Interviewer: The target is L-dopachrome isomerase from Lingula unguis: MPLCRLETNLSKEQIPEDFLIKLTEKLAEIMNRPQDQFFVVMQPNMTIYHDFKQLPSVILTIKAAERFNPDNNKKYFPEIVKLFLSQLKVEPEKLVILFEDVSPDFVGTGEGLMSQTM

The starting binder is a nanobody, numbered sequentially along its chain: QVQLVETGGGLVQPGGSLKLSCAASGSTSRIVMMGWYRQAPGKQRELVATMFSGGSTYSEDSVKGRFTISRDNAKNTVYLQMNSLKPEDTAVYYCNAAVFDGDFREYWGQGTQVTVSS

Predicted starting complex, target first:
């Protein structure tokens, strides 16, 4: 069950209407996970400082079980970068991607812990 | 605009080596990543190896330890050293460059054939 949080100072109008669909499709493909397992949260209109400026920026955090390690992250990273740069007006150095590996024992839904439903 | 010229393909016996070269010319200062894709007959094009402008690299699992991507920073050229070649490495190899200069653009070379057969 991947959890994705997209934080940006872009306005909602600067983000294509189908962007969350495209992000879900890309992540599901490269991570080999069903699309319906993804929770994607978009937080536009945030204040983001980098290098004493508030230029267009994106911070993407992806939390998932059994997907993130150095080798896999290197496989995923180029595909995610290309998607963001092709869809959003953000300089490459202002796009930050964080991969966070989580234990199935540390994530759950109202139906139970991920480790107990697998 | 960026032009990519591949060289170094050919026919080689199993266990042999080849070194592919991709020279980028034109507006090359905003290249975000350069790398190699391949397409075998009847298969989809797949990423083989890529190098980001900051120097980090990725290589696909089936070629790790056998293929090495490198670059000549002064010449805007990337290389793919292919060792211990196998028949399943037979494909057309394409150079790819992703460029971001306010807009995202992706450029492809014409491809170079690599054939591994006895």
């Amino acid at each position: 069950m991947p959890l994705c949080r997209l934080e940006t100072n872009l306005s909602k109008e600067q983000i294509p209407e189908d962007f969350l669909i495209k992000l879900t499709e890309k992540l599901a493909e490269i991570m080999n996970r069903p699309q319906d397992q993804f929770f994607v949260v978009m937080q536009p209109n945030m204040t983001i400082y980098h290098d004493f400026k508030q230029l267009p920026s994106v911070i993407l955090t992806i939390k998932a079980a059994e997907r993130f390690n150095p080798d896999n992250n290197k496989k995923y990273f180029p595909e995610i970068v290309k998607l963001f740069l092709s869809q959003l007006k953000v300089e490459p150095e202002k796009l930050v991607i964080l991969f966070e590996d989580v234990s199935p024992d540390f994530v759950g839904t109202g139906e139970g812990l991920m480790s107990q439903t697998m | 605009q960026v032009q990519l010229v591949e060289t170094g393909g050919g026919l080689v016996q199993p266990g042999g080596s080849l070194k592919l070269s991709c020279a980028a010319s034109g507006s090359t200062s905003r290249i975000v990543m350069m790398g190699w894709y391949r397409q075998a007959p009847g298969k989809q094009r797949e990423l083989v190896a890529t190098m980001f402008s900051g120097g980090s690299t990725y290589s696909e699992d089936s070629v790790k330890g056998r293929f090495t991507i490198s670059r000549d920073n002064a010449k805007n050229t990337v290389y793919l050293q292919m060792n211990s070649l196998k028949p399943e490495d037979t494909a057309v190899y394409y150079c790819n460059a992703a460029v971001f200069d306010g807009d995202f653009r992706e450029y492809w070379g014409q491809g170079t054939q690599v054939t591994v057969s006895s």

Designer: Every structure and binding outcome here is a computed prediction, with no measurement behind it.

Interviewer: The binder's Ala98, in CDR3, only grazes the target's Lys82. How would you rate A98G?

Designer: Very harmful, most likely. The mutant has no reliable predicted pose. So small a contact hardly explains that, but glycine may loosen the base of CDR3.

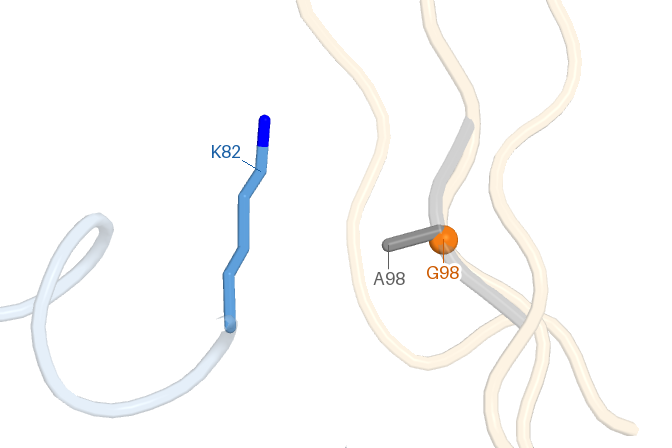
A98G beside the target's Lys82, with old side chains gray, new ones orange and target residues blue in the close-ups. Only one of the repeated predictions is pictured each time, with dashes for its possible hydrogen bonds; only those that persist from model to model count as bonds in the text.

Interviewer: In CDR3, Asp103 forms a salt bridge with the target's Lys89, and Phe104 rests against its Lys82, Leu85 and Ser86. Should D103E with F104D be avoided?

Designer: Yes, predicted binding drops sharply, and no dependable pose emerges. Replacing a ring with a charge beside the target's Leu85 may be costly, but the two mutations can't be separated.

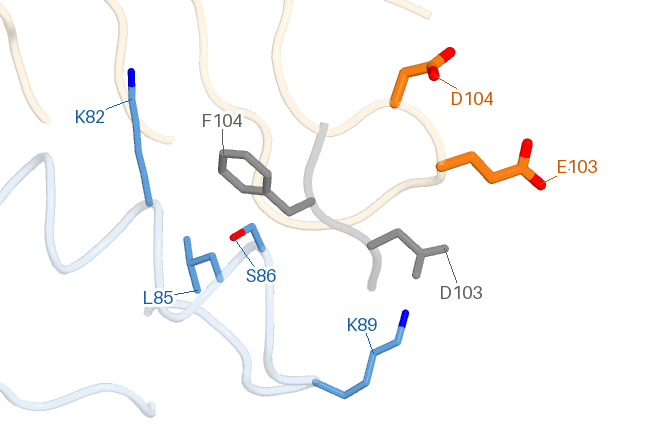
D103E and F104D laid onto the earlier pose, with the target's Lys82, Leu85, Ser86 and Lys89.

Interviewer: Back to Ala98, along with CDR3's Glu106, which packs against the target's Lys82 and pairs with its charge. Does A98L with E106Q improve or worsen binding?

Designer: It worsens predicted binding and leaves the pose uncertain. Leucine may crowd the loop, and glutamine can't form a salt bridge. Either could matter.

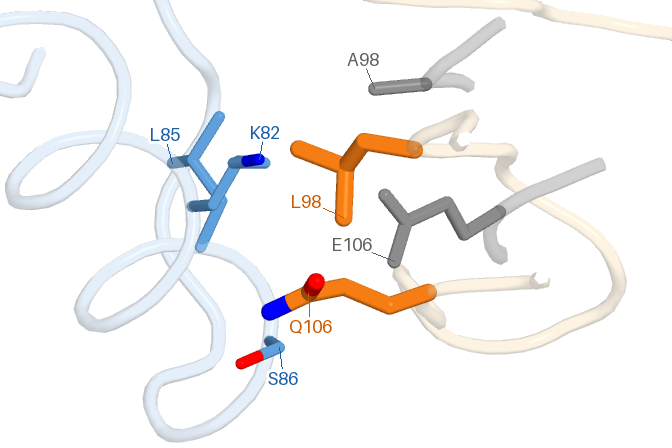
A98L and E106Q near the target's Lys82, Leu85 and Ser86.

Interviewer: Met33, in CDR1, lies against Pro78, Val81 and Lys82 on a target helix. Rate M33F.

Designer: Harmful, most likely, with no trustworthy pose. A rigid ring may not fit where flexible methionine does. The starting sequence remains the working design.

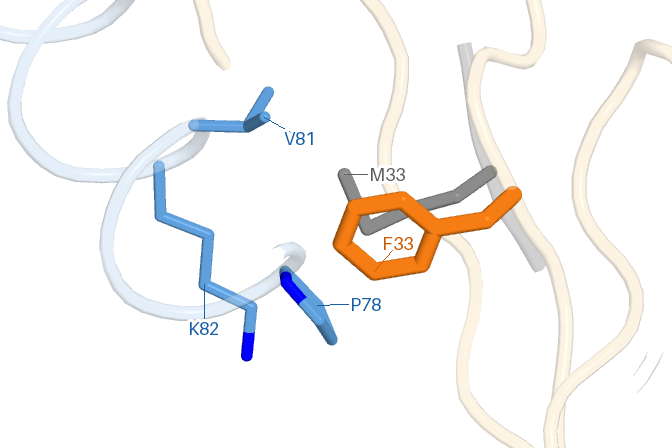
M33F with the target's Pro78, Val81 and Lys82.

Interviewer: Phe100, in CDR3, touches the target's Leu85 and its loop residues Val90, Glu91 and Pro92. Should F100Y be avoided?

Designer: No, it boosts predicted binding and enters the working design. Tyrosine keeps all four contacts and adds a hydrogen bond to the backbone of Val90. It probably helps by anchoring the ring without sacrificing packing.

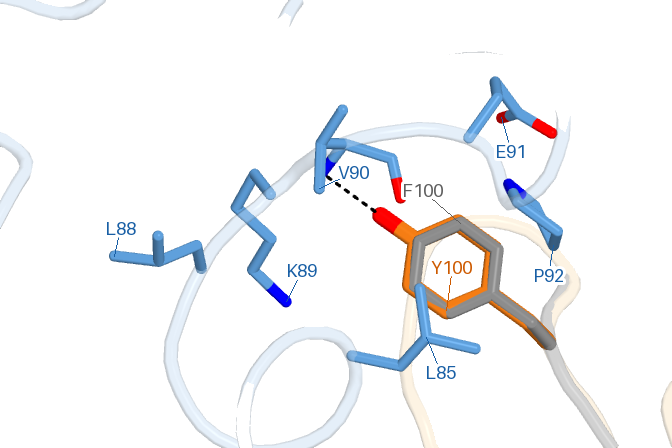
F100Y with the target's Leu85 and Leu88 through Pro92.

Interviewer: Can you tell me whether F104Y, at the ring lying on the target's Lys82, Leu85 and Ser86, improves or worsens binding?

Designer: Neither; it looks neutral in the prediction. The same three contacts remain, and the hydroxyl finds no evident partner. The working design keeps Phe104.

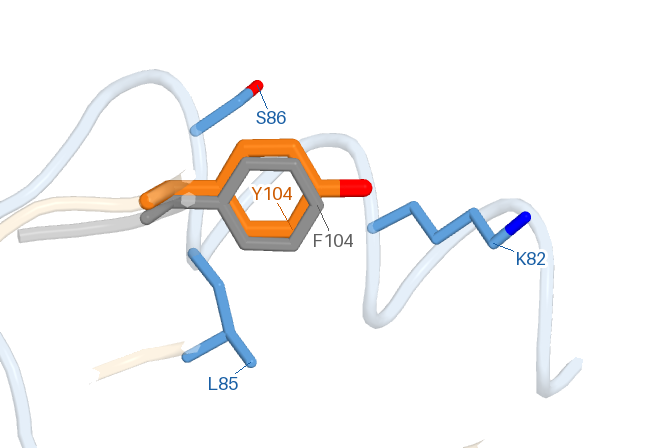
F104Y against the target's Lys82, Leu85 and Ser86.

Interviewer: The backbone of Gly102, in CDR3, hydrogen-bonds to the target's Lys89. How does G102A rate?

Designer: Harmful, by prediction. That bond survives, but the binder's Phe52 loses contact with the target's Val81. Glycine may permit a loop shape that alanine strains, subtly affecting how the binder sits.

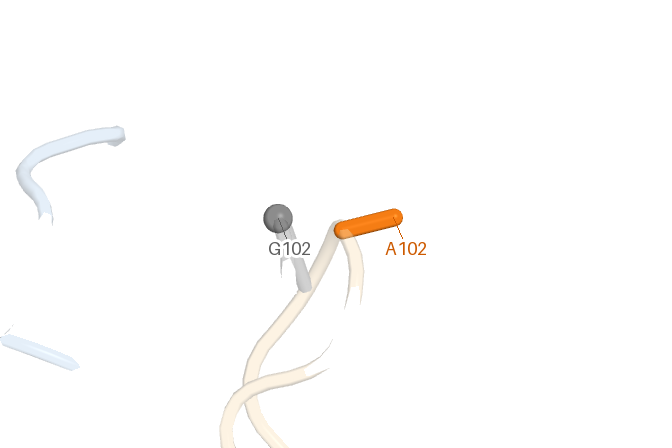
G102A, with no target residue close enough to draw.

Interviewer: Take F104Y again, on the same three target residues, together with R105Y. The neighboring Arg105 has no stable target contact. Should this pair be avoided?

Designer: No, predicted binding improves, and both join the working design. Tyr104 packs as before, and Tyr105 has no lasting hold on the target, so contacts don't explain the gain. Since F104Y alone looks neutral, R105Y seems to matter, by itself or with Tyr104. Perhaps it steadies CDR3 or removes positive charge near a lysine-rich surface.

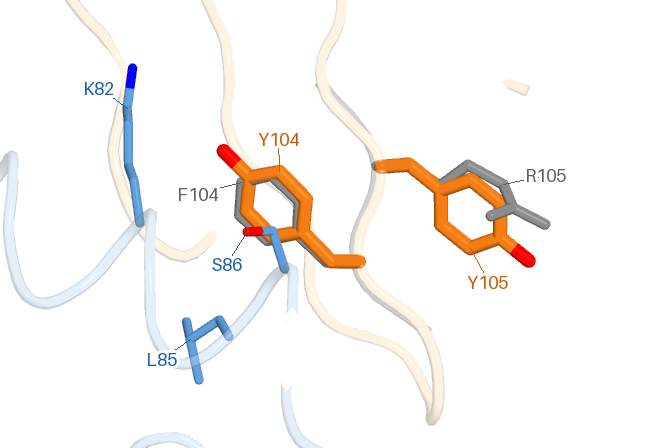
F104Y and R105Y, with the target's Lys82, Leu85 and Ser86.

Interviewer: Tyr104 now covers the target's Lys82, Leu85 and Ser86. Does Y104S help or hurt?

Designer: It hurts predicted binding badly. Serine makes no steady contact, the pose shifts, and the binder's Asp103 loses its salt bridge to Lys89. The binder's Tyr37, Ala98 and Tyr100 gain contacts with the target's Glu79, Lys82 and Lys89, respectively, without compensating. Both rings work at 104, so broad packing seems to be the requirement.

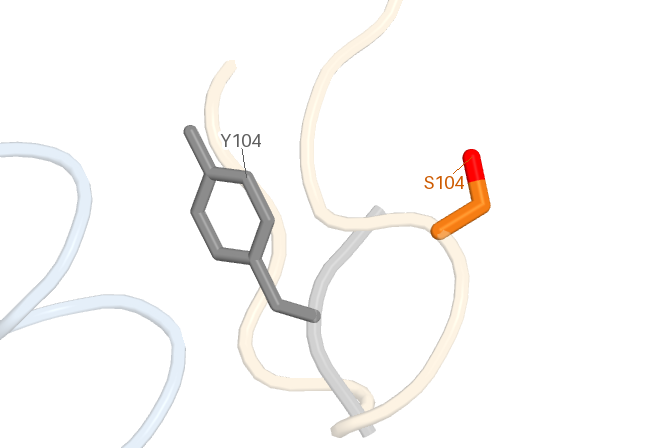
Y104S with the old binder laid onto the new pose and no target residue close enough to draw.

Interviewer: Tyr58, in CDR2, leans on the target's Lys74 and Lys75. Rate Y58W.

Designer: Harmful, most likely. Tryptophan still touches both lysines, so the contacts offer no clear explanation. Its larger ring may simply fit less well.

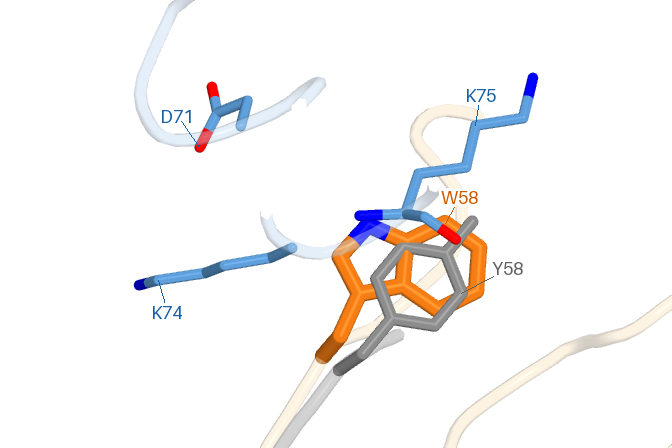
Y58W with the target's Asp71, Lys74 and Lys75.

Interviewer: In CDR3, Asn96 hydrogen-bonds to the target's Lys82, while Tyr100 packs on Leu85 and the Val90 to Pro92 loop, bonding to its backbone. Should N96R with Y100W be avoided?

Designer: Yes, predicted binding falls steeply. Arg96 puts positive charge beside Lys82. Trp100 keeps the packing and reaches Lys89, but hydrogen-bonds to Glu91 instead of Val90.

Elsewhere, the binder's Arg30 gains a salt bridge to the target's Glu93, and its Glu106 packs on Lys82. However, its Met33 loses Val81, and its Tyr37 loses a hydrogen bond to Lys82. Charge repulsion is a plausible cause, though neither mutation is isolated.

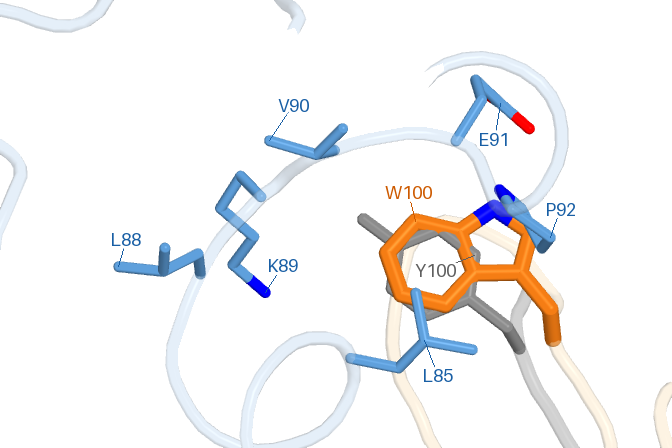
Y100W with the target's Leu85 and Leu88 through Pro92.

Interviewer: From those same Asn96 and Tyr100 contacts, does N96T with Y100R improve or worsen binding?

Designer: It greatly worsens the prediction, and no convincing pose appears. Threonine may not reach the target's Lys82, and arginine may suit the largely nonpolar patch around Leu85 poorly. Their shares are unknown.

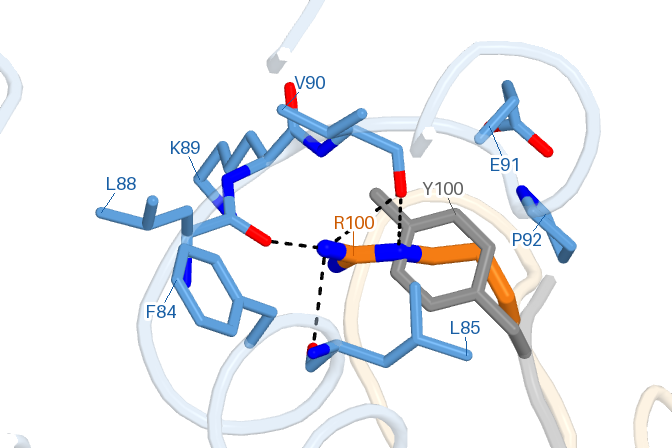
Y100R with the target's Phe84, Leu85 and Leu88 through Pro92.

Interviewer: How would you rate Y58Q, replacing the ring on the target's Lys74 and Lys75?

Designer: Probably harmful to modelled binding. Glutamine holds only Lys74. The binder's Tyr37 gains a hydrogen bond to the target's Glu79, but its Phe52 loses Val81, and its Asp61 approaches the like-charged Asp71. Tyrosine's flat face may cover the lysines' carbon chains better.

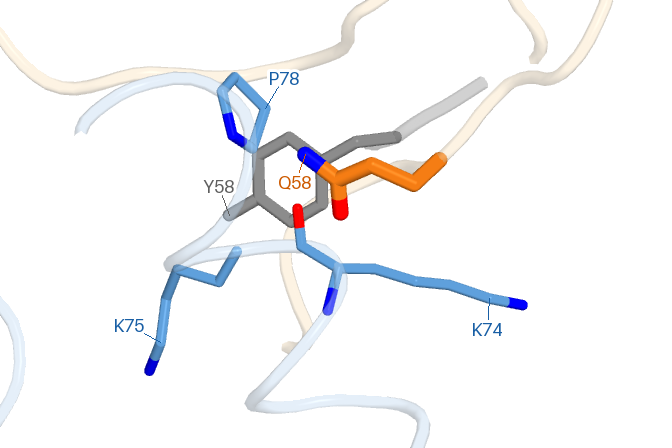
Y58Q with the target's Lys74, Lys75 and Pro78.

Interviewer: Tyr100 grips the target's Leu85 and nearby loop, and Asp103 pairs with its Lys89. Should Y100H with D103A be avoided?

Designer: Yes, predicted binding is far weaker. Histidine keeps the backbone bond to Val90 and the other contacts, but stops packing on Val90. Alanine gives up the salt bridge, and the binder's Tyr104 comes off Lys82. The backbone bond alone seems insufficient, though I can't blame one mutation.

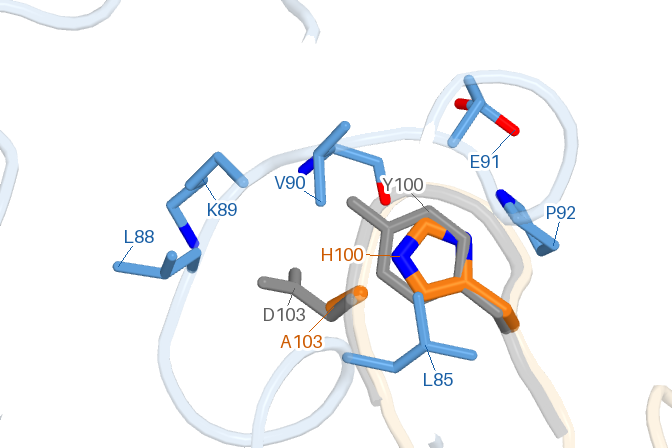
Y100H and D103A with the target's Leu85 and Leu88 through Pro92.

Interviewer: Phe52, in CDR2, sits on the target's Phe77, Pro78 and Val81. Does F52M strengthen or weaken binding?

Designer: It strengthens predicted binding, and this mutant becomes the working design. Methionine keeps all three contacts. Yet the binder loses Lys64's salt bridge to the target's Asp71, plus Asn96's hydrogen bond and Glu106's salt bridge to Lys82. The contacts don't account for the gain, but a flexible side chain may settle more snugly into this hydrophobic patch.

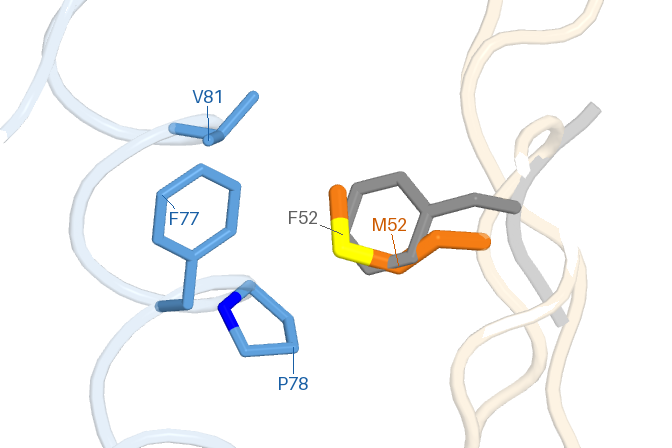
F52M against the target's Phe77, Pro78 and Val81.

Interviewer: Arg30, in CDR1, forms a salt bridge with the target's Glu91. Rate R30Y.

Designer: Neutral, most likely. Tyrosine makes no persistent contact, which suggests the bridge contributes little, as is common where water competes for the charges. Arg30 stays.

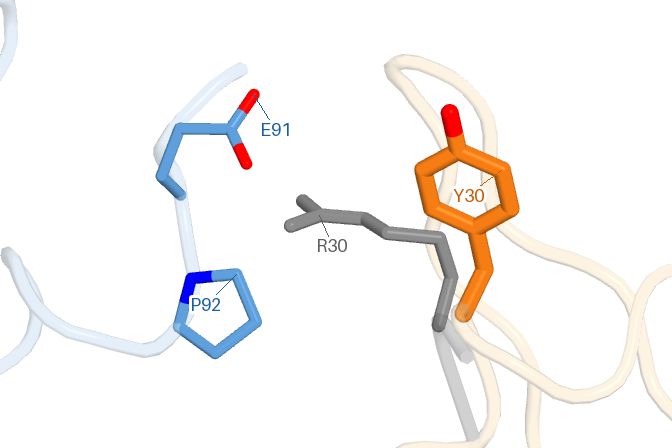
R30Y near the target's Glu91 and Pro92.

Interviewer: Returning to Tyr58 on the target's Lys74 and Lys75, should Y58L be avoided?

Designer: Yes, predicted binding drops heavily. Leucine touches only Lys75, and a new salt bridge from the binder's Asp61 to that lysine doesn't rescue it. With tryptophan and glutamine also worse, the site seems to prefer tyrosine's particular size and shape.

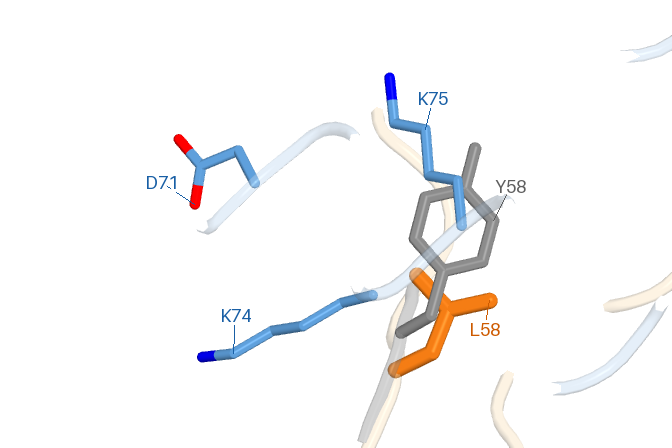
Y58L with the target's Asp71, Lys74 and Lys75.

Interviewer: Which design is best overall?

Designer: The one carrying F52M, F100Y, F104Y and R105Y. It has a confidently modelled interface and is predicted to bind far better than the start: QVQLVETGGGLVQPGGSLKLSCAASGSTSRIVMMGWYRQAPGKQRELVATMMSGGSTYSEDSVKGRFTISRDNAKNTVYLQMNSLKPEDTAVYYCNAAVYDGDYYEYWGQGTQVTVSS

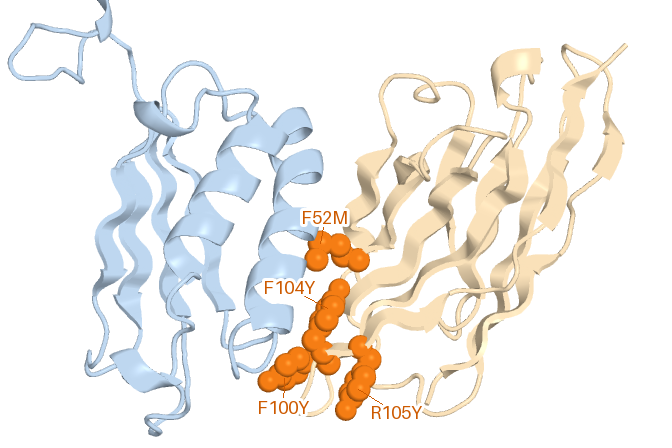
The final complex, with the target pale blue, the binder pale orange and side chains that differ from the start as orange spheres.

Interviewer: What does this target want from a binder?

Designer: The predictions favor close packing along its helical face and the adjoining loop. On the binder, that means flexible methionines at 33 and 52 around the target's Pro78 and Val81, and tyrosine at 58 across Lys74 and Lys75. Tyrosine at 100 covers Leu85 and the loop while bonding to Val90's backbone, and an aromatic ring at 104 covers Lys82, Leu85 and Ser86.

They also favor keeping the binder's Ala98 and Gly102, and pairing Tyr105 with Tyr104. Asp103 opposite the target's Lys89 looks worth retaining, although it changes only in double mutants. The salt bridges from the binder's Arg30, Lys64 and Glu106 appear more dispensable.

The predictions argue against losing the ring at 104, putting a ring at 33, replacing Tyr58 with something larger or smaller and, more tentatively, placing positive charge beside the target's Lys82. Extra polar contacts don't appear to make up for lost packing.